The starting design is an antibody Fv modelled against a largely acidic face of its target, the Activator of Hsp90 ATPase homolog 1-like protein from Bacteroidota. Structures and outcomes here all come from computation, and no affinity has been measured.

Starting design: VH: QVQLVQSGAEVKKPGASVKVSCKAFGYTFTDATSHWVRQAPGQGLEWVGWIRLLSGKTNYAQKFQGRVTMTRDTSISTAYMELSRLRSDDTAVYYCARQGLRPKSQDIWGQGTMVTVSS VL: DIQMTQSPSSVSASVGDRVTIACRASESISKKLNWYQQRPGKAPQLLIYAASRLHSGVPSRFSGSGSGTDFTLTINSLQPEDFATYYCQQDYTRSYTFGGGTKLEIK

Target: MERVKFTSEFICRASPNIVYQFLTDPACLTRWFCDEVDINDQTYTFVWEGSAEIAELIEDKEGVMVRFAWEDADDDDEYLEFSITKSPVTGETIVYVTDFADDDEVDDQRALWESQLQRMKAKMGG

A model of the two together, with the target as the first chain:
Amino acid sequence: MERVKFTSEFICRASPNIVYQFLTDPACLTRWFCDEVDINDQTYTFVWEGSAEIAELIEDKEGVMVRFAWEDADDDDEYLEFSITKSPVTGETIVYVTDFADDDEVDDQRALWESQLQRMKAKMGG
Amino acid sequence: QVQLVQSGAEVKKPGASVKVSCKAFGYTFTDATSHWVRQAPGQGLEWVGWIRLLSGKTNYAQKFQGRVTMTRDTSISTAYMELSRLRSDDTAVYYCARQGLRPKSQDIWGQGTMVTVSS
Amino acid sequence: DIQMTQSPSSVSASVGDRVTIACRASESISKKLNWYQQRPGKAPQLLIYAASRLHSGVPSRFSGSGSGTDFTLTINSLQPEDFATYYCQQDYTRSYTFGGGTKLEIK
């Protein structure tokens, strides 16, 4: 199976700064993404039901973009990225999620991101 | 409390079918994949298959293709495994187990359902 | 399918001993290997994932190592509650294959 990079688009009404907060702040992350998170410098330890996943925050542009590198990634140059922009037409915030998956699992992973980002949207008030 | 609660023990005759249920508590059901693993008496663990709870997509071990069907009902947070054309060597404890969002390991297991196939 | 071979099939040991259990994959699985502990009459419990990462609440006397085809589970200073059967499992493919198990018995 081949590893494929893909990007999904998600639209919300929250400002880019609020979205950035929900992607980086431990009090916000635990409302939608994980059960617990500990941050030590640029190292994020996320916990889902007792299992820990470690990521390094390797790019951080406040209100614009964050990129995580998973400690146990399949390939050392894989990452999880969120980028944030405003639509020049509607004024709504657009969140782009870039991730990697096996070619036969891309659709499943997109569906999971859609579900998770809908939870984030609900916690941000729309 | 995150937990999985399975249906009770079953006794079946060869040629029949069995459907085991697995009800989830304490997490968002559709974020997970449900695995089914069996263990014949005195034997090791045997992976039967999984179902993606959001999409309903399934994957079965080759030896069960054509005999196993996995389904779910998201409205009651319940996964199902049905095994048809039973034979005596299908006698086993059948476990459901959860795979969460990130690690592909099975971190939460049901209590097991004994299925006995005898004439 | 990827075949997972565990050795030994059983081992006798005393409380306080150091025990090593091996797991071999028929082809490389990178670090996509899990270890489970199963006490008699109980469901399996996740012990280690990604070859070396301890699941929450697992005592530090457990450790895992390896990559590719050869993996080990080590128990330092064996405790009475550690007498159980241990299974490895690969999650590199979509057909999550288990090893045959290693039964750890009290000597």

Binder residues carry the prefix VH or VL and are numbered sequentially along each chain; residues without a prefix belong to the target. CDR-H1 and CDR-H2 lie along the target's helical stretch from D108 to R119. CDR-H3 reaches from there to the strand residues W48, E53 and W70, while CDR-L2 follows the turn at G50. CDR-L1 meets D74, and CDR-L3 sits against M1, D102 and E105. Each candidate is made from the template, meaning the best design so far.

The first candidate, VH G100R in CDR-H3, is predicted to strengthen binding. Glycine has no steady contact with the target, whereas arginine hydrogen-bonds to S51 and the backbone of W48. Nearby, VH L101 gains packing on Q109, although VH R102 loses its packing on W48. The likely benefit is a long polar side chain reaching a surface that glycine cannot. The substitution enters the template.

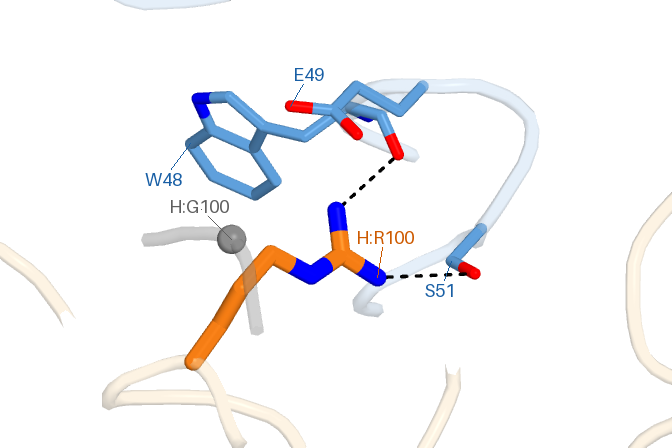
VH G100R beside W48, E49 and S51, with the old side chain in gray, the new one in orange and target residues in blue. Throughout, dashed lines are the polar contacts of just the one model drawn; a bond that most other predictions lack is treated as absent in the text.

VH R52S, in CDR-H2, is predicted to weaken binding and is not kept. The arginine forms a salt bridge with E105, and serine offers a hydrogen bond to D108 instead. A short, neutral side chain appears to be a poor exchange for a positive charge among these carboxylates.

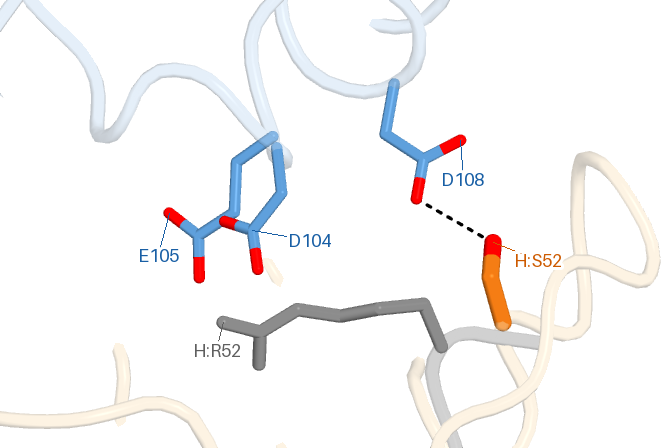
VH R52S with target residues D104, E105 and D108.

Pairing VH K57H in CDR-H2 with VH L101Y in CDR-H3 leaves predicted binding about the same. The lysine only grazes D104 in this template, while histidine packs against D108 and hydrogen-bonds to it. The leucine rests on Q109 and L112; tyrosine keeps Q109, trades L112 for W113 and hydrogen-bonds to target D99. The new bonds bring no net advantage, and the separate effects of the substitutions are unknown. The template stands.

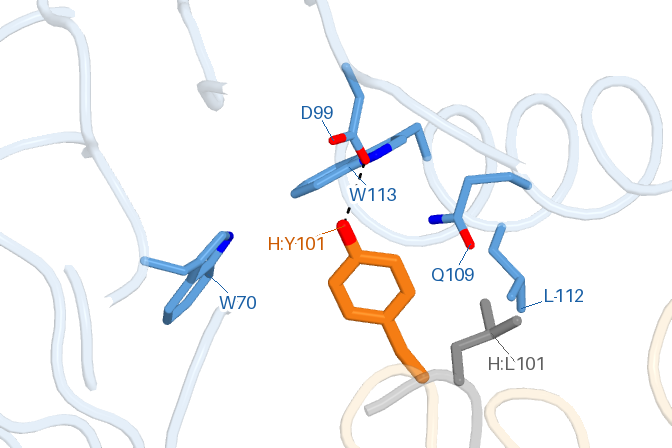
VH L101Y among target residues W70, D99, Q109, L112 and W113.

With VH R52N, the prediction is weaker binding. Asparagine lacks the charge that pairs arginine with E105, but this candidate cannot be placed on the target reliably, so its contacts are uncertain. The result agrees with the serine candidate in suggesting a need for charge or reach here. Arginine stays.

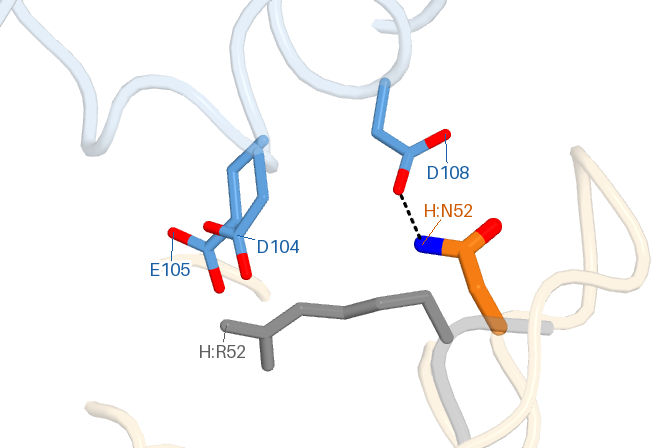
VH R52N shown with D104, E105 and D108 of the target.

Together, VH S55I in CDR-H2 and VL S56T in CDR-L2 are predicted to weaken binding. Isoleucine packs against D108, which the serine only brushes. Threonine keeps the packing on G50 and hydrogen-bonds to its backbone. Elsewhere, VL R53 comes away from I54, VL R94 leaves M1, and VL H55 loses its hydrogen bond to S51. Either the nonpolar group beside a carboxylate or these wider losses could be responsible, and neither substitution is carried forward.

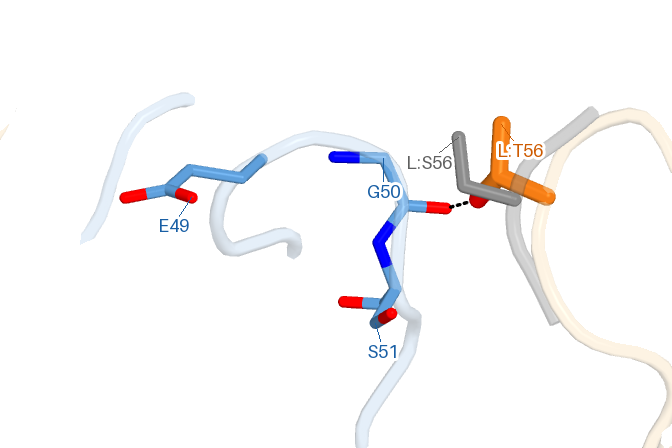
VL S56T next to target residues E49, G50 and S51.

The combination of VH A32Y in CDR-H1 and VH L54N in CDR-H2 is predicted to strengthen binding. Tyrosine makes glancing contact with E49, where alanine has no steady partner, and asparagine only skims A111, against which leucine packs. Other residues change more: VH D31 gains a hydrogen bond to S115, VL Y49 packs against S51 and VL H55 against G50. Meanwhile VH R100 loses its hydrogen bonds to W48 and S51, and VH R102 leaves W70. These mixed changes do not clearly explain the gain or assign it to either substitution. Both join the template.

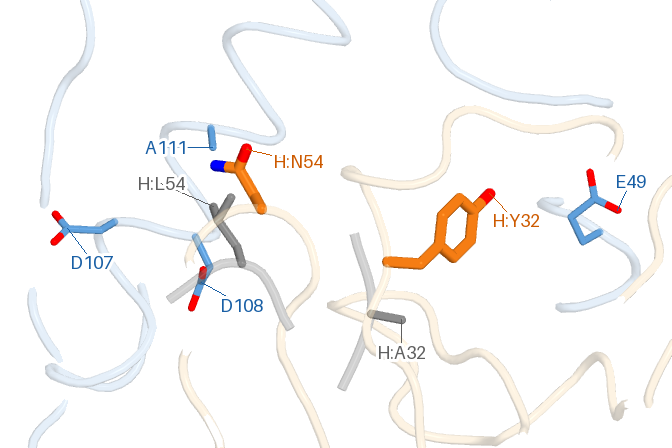
VH L54N and VH A32Y with target residues E49, D107, D108 and A111.

Predicted binding holds roughly level when VL H55W in CDR-L2 accompanies VL R94K in CDR-L3. The larger tryptophan ring extends histidine's packing on G50 to S51. Lysine retains arginine's salt bridges with D102, D104 and E105, but not its packing on M1 and E105. VH R102 gains salt bridges with E53 and D72, while VH D31 loses its bond to S115. Gains and losses may offset each other, and the template is unchanged.

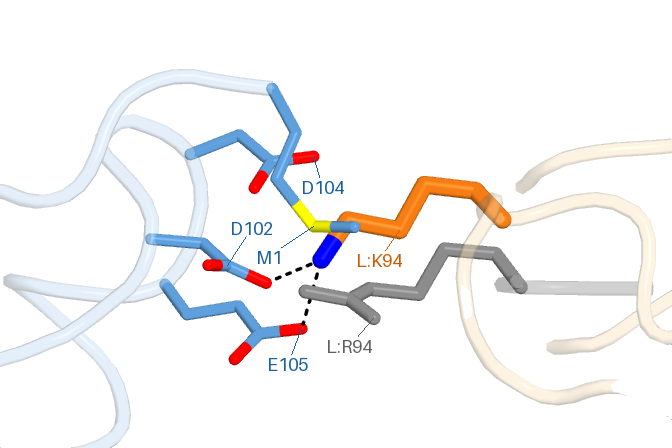
VL R94K facing target residues M1, D102, D104 and E105.

VL H55R alone makes no appreciable difference to predicted binding. Arginine lies against G50 just as histidine does, and its charge finds no partner in this model. The template keeps histidine.

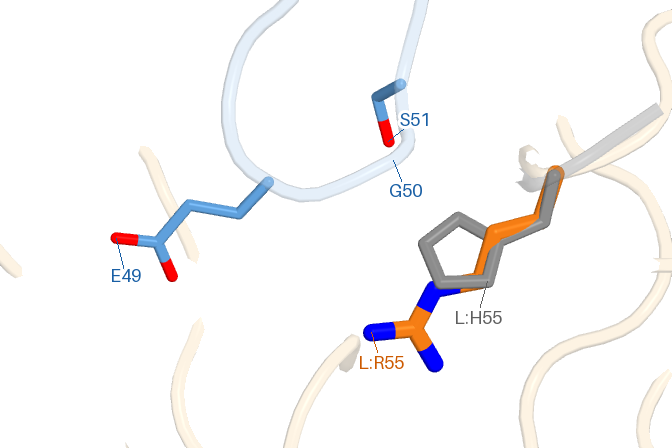
VL H55R near E49, G50 and S51 of the target.

In CDR-H3, VH P103I is predicted to strengthen binding. Proline packs against S51, whereas isoleucine packs against E53. Both VH R100 and VH R102 gain salt bridges with E53, and VH R102 is no longer close to the like charge of target R3, although VH R98 loses its bridge to E49. Removing proline's backbone constraint plausibly lets the loop turn its arginines toward the acidic strand. This candidate becomes the template.

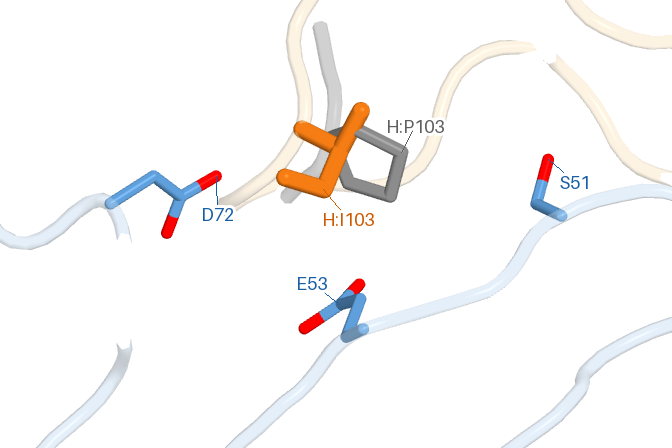
VH P103I with target residues S51, E53 and D72.

Weaker binding is predicted for VL R94G. Arginine bridges to D102, D104 and E105 and packs against M1 and E105; glycine retains only a faint touch on M1. New contacts elsewhere, including those of VH Y32 and VH R98 with E49, apparently cannot make up for removing a positive charge from this acidic cluster. The substitution is dropped.

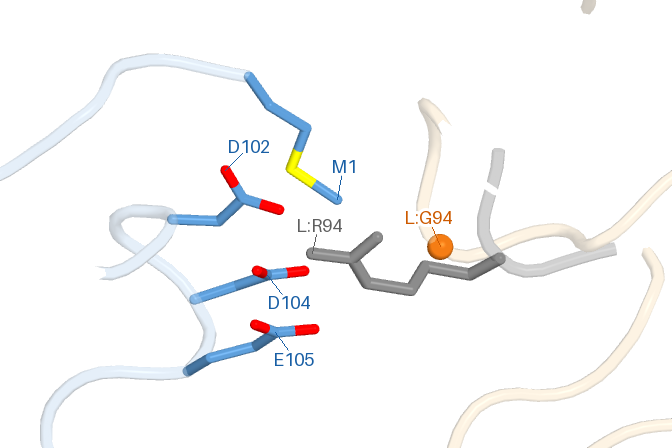
VL R94G beside target residues M1, D102, D104 and E105.

A candidate combining the reversion VH I103P with VL R94K is predicted to weaken binding. Proline returns to S51 in place of isoleucine's contact with E53, VH R100 loses its salt bridge to E53, and VH L101 leaves D108. Lysine preserves the salt bridges to D102, D104 and E105 and the contact with M1, losing the packing on E105. The earlier result for VH P103I makes the reversion the likelier cause, though lysine may contribute. Neither is adopted.

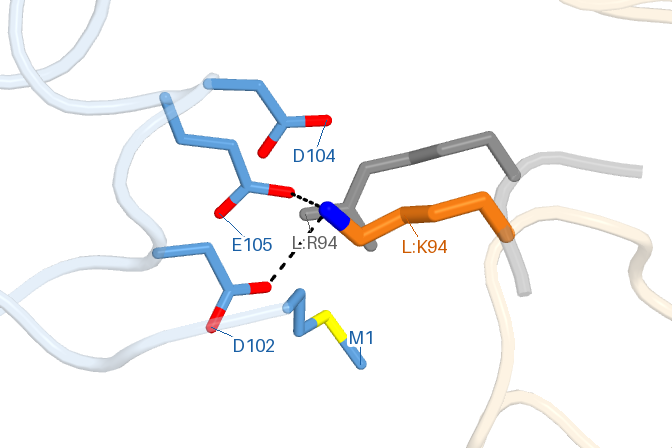
VL R94K in this paired candidate, with target residues M1, D102, D104 and E105.

Tried on the current template, VL H55R is predicted to strengthen binding and is retained. Here histidine packs against G50 and S51 and hydrogen-bonds to the G50 backbone. Arginine keeps the G50 packing and bonds to the backbone of E49 instead. Packing also appears between VH I108 and E49, VH R102 and E53, and VL Y49 and S51. The same substitution is neutral before VH P103I, the only difference between the two templates, so its value seems to depend on how CDR-H3 sits.

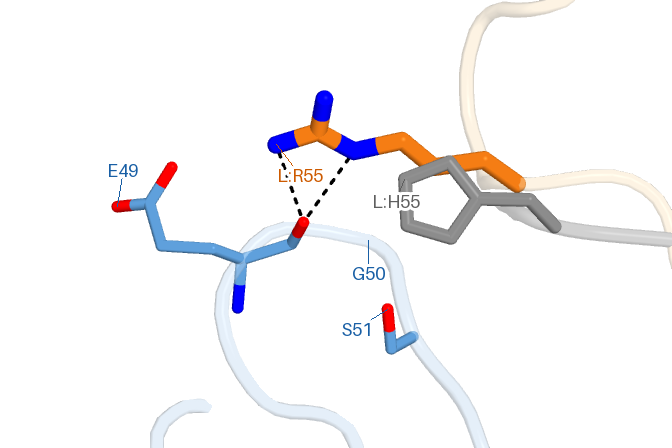
VL H55R on the template carrying VH I103, with target residues E49, G50 and S51.

VH Q99V, near the start of CDR-H3, is predicted to weaken binding greatly. Neither glutamine nor valine touches the target steadily, so the contacts do not explain the result. One possibility is that glutamine supports the loop's shape in a way that a branched, nonpolar residue cannot. Glutamine remains in the template.

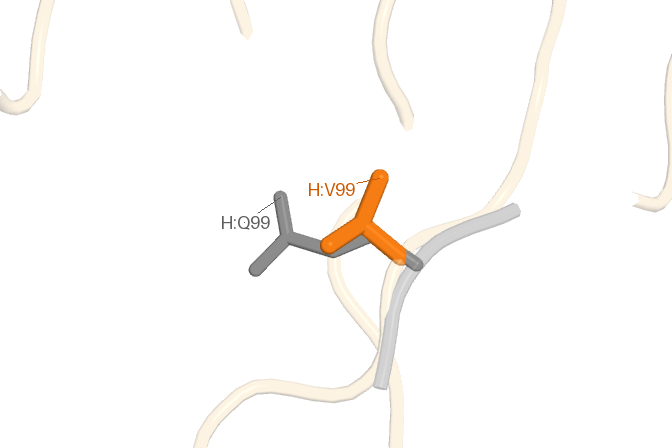
VH Q99V, with no target residue close enough to be drawn.

For VH D31P in CDR-H1, predicted binding weakens sharply. Aspartate packs against L112, hydrogen-bonds to S115 and forms a salt bridge with R119, while proline has no steady target contact. The binder shifts on the target: VH R52 and VH K57 lose their salt bridges to D108, and VH R100 leaves W48, though VH R52 picks up D104. The loss of a helix anchor, proline's restricted backbone, or both could account for this. The candidate is set aside.

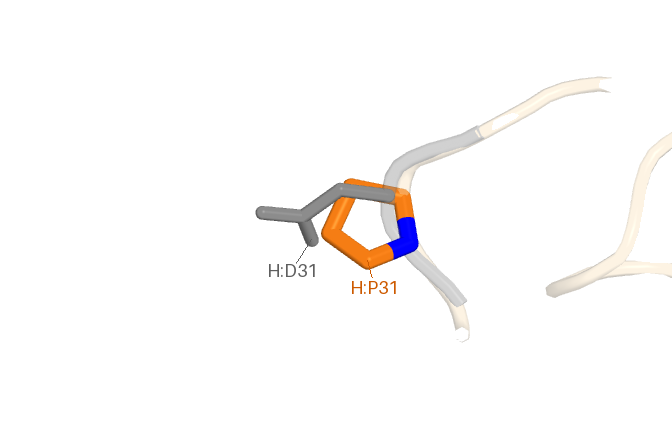
VH D31P, with the template laid onto the candidate's pose and no target residue near enough to be drawn.

The best design overall carries VH A32Y, VH L54N, VH G100R, VH P103I and VL H55R. It is predicted to bind far more strongly than the starting design, and its interface is modelled with confidence.

Final design: VH: QVQLVQSGAEVKKPGASVKVSCKAFGYTFTDYTSHWVRQAPGQGLEWVGWIRLNSGKTNYAQKFQGRVTMTRDTSISTAYMELSRLRSDDTAVYYCARQRLRIKSQDIWGQGTMVTVSS VL: DIQMTQSPSSVSASVGDRVTIACRASESISKKLNWYQQRPGKAPQLLIYAASRLRSGVPSRFSGSGSGTDFTLTINSLQPEDFATYYCQQDYTRSYTFGGGTKLEIK

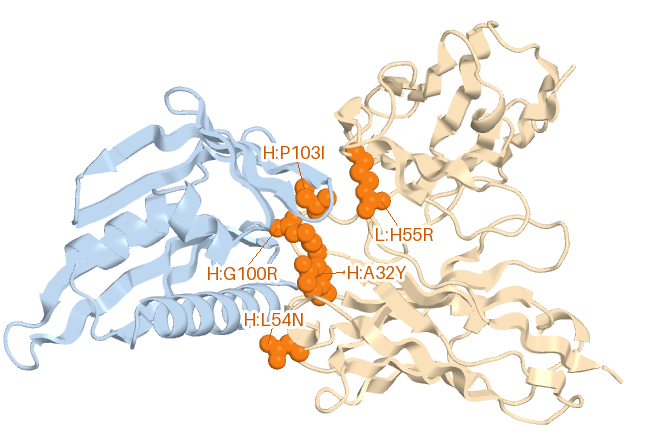
The whole final complex, with the target in pale blue, the binder in pale orange and side chains that differ from the start as orange spheres.

Against this target, the predictions favor long, positively charged side chains facing the acidic patches. VL R94, VH R52, VH K57 and VH K104 cover the cluster of D102, D104, E105 and D108. VH R100 and VH R102 converge on E53, with VH R102 also reaching D72, while VL R53 and VL K32 pair with E71 and D74. At the basic R119 the charges reverse, and the acidic VH D31 is the partner.

Along the stretch from E49 to E53, the predictions favor close packing and hydrogen bonds to the target backbone. Isoleucine at VH 103 supplies packing, and VL Y49, VL S56 and VL R55 supply both, with the arginine helping only once that isoleucine is present. VH Y32 and VH N54 are favored as a pair despite little direct contact. The predictions argue against short, neutral residues at VH 52 or VL 94, proline at VH 31 or VH 103, and the pairing of VH I55 with VL T56. They also strongly favor glutamine over valine at VH 99, even though that position has no steady contact with the target.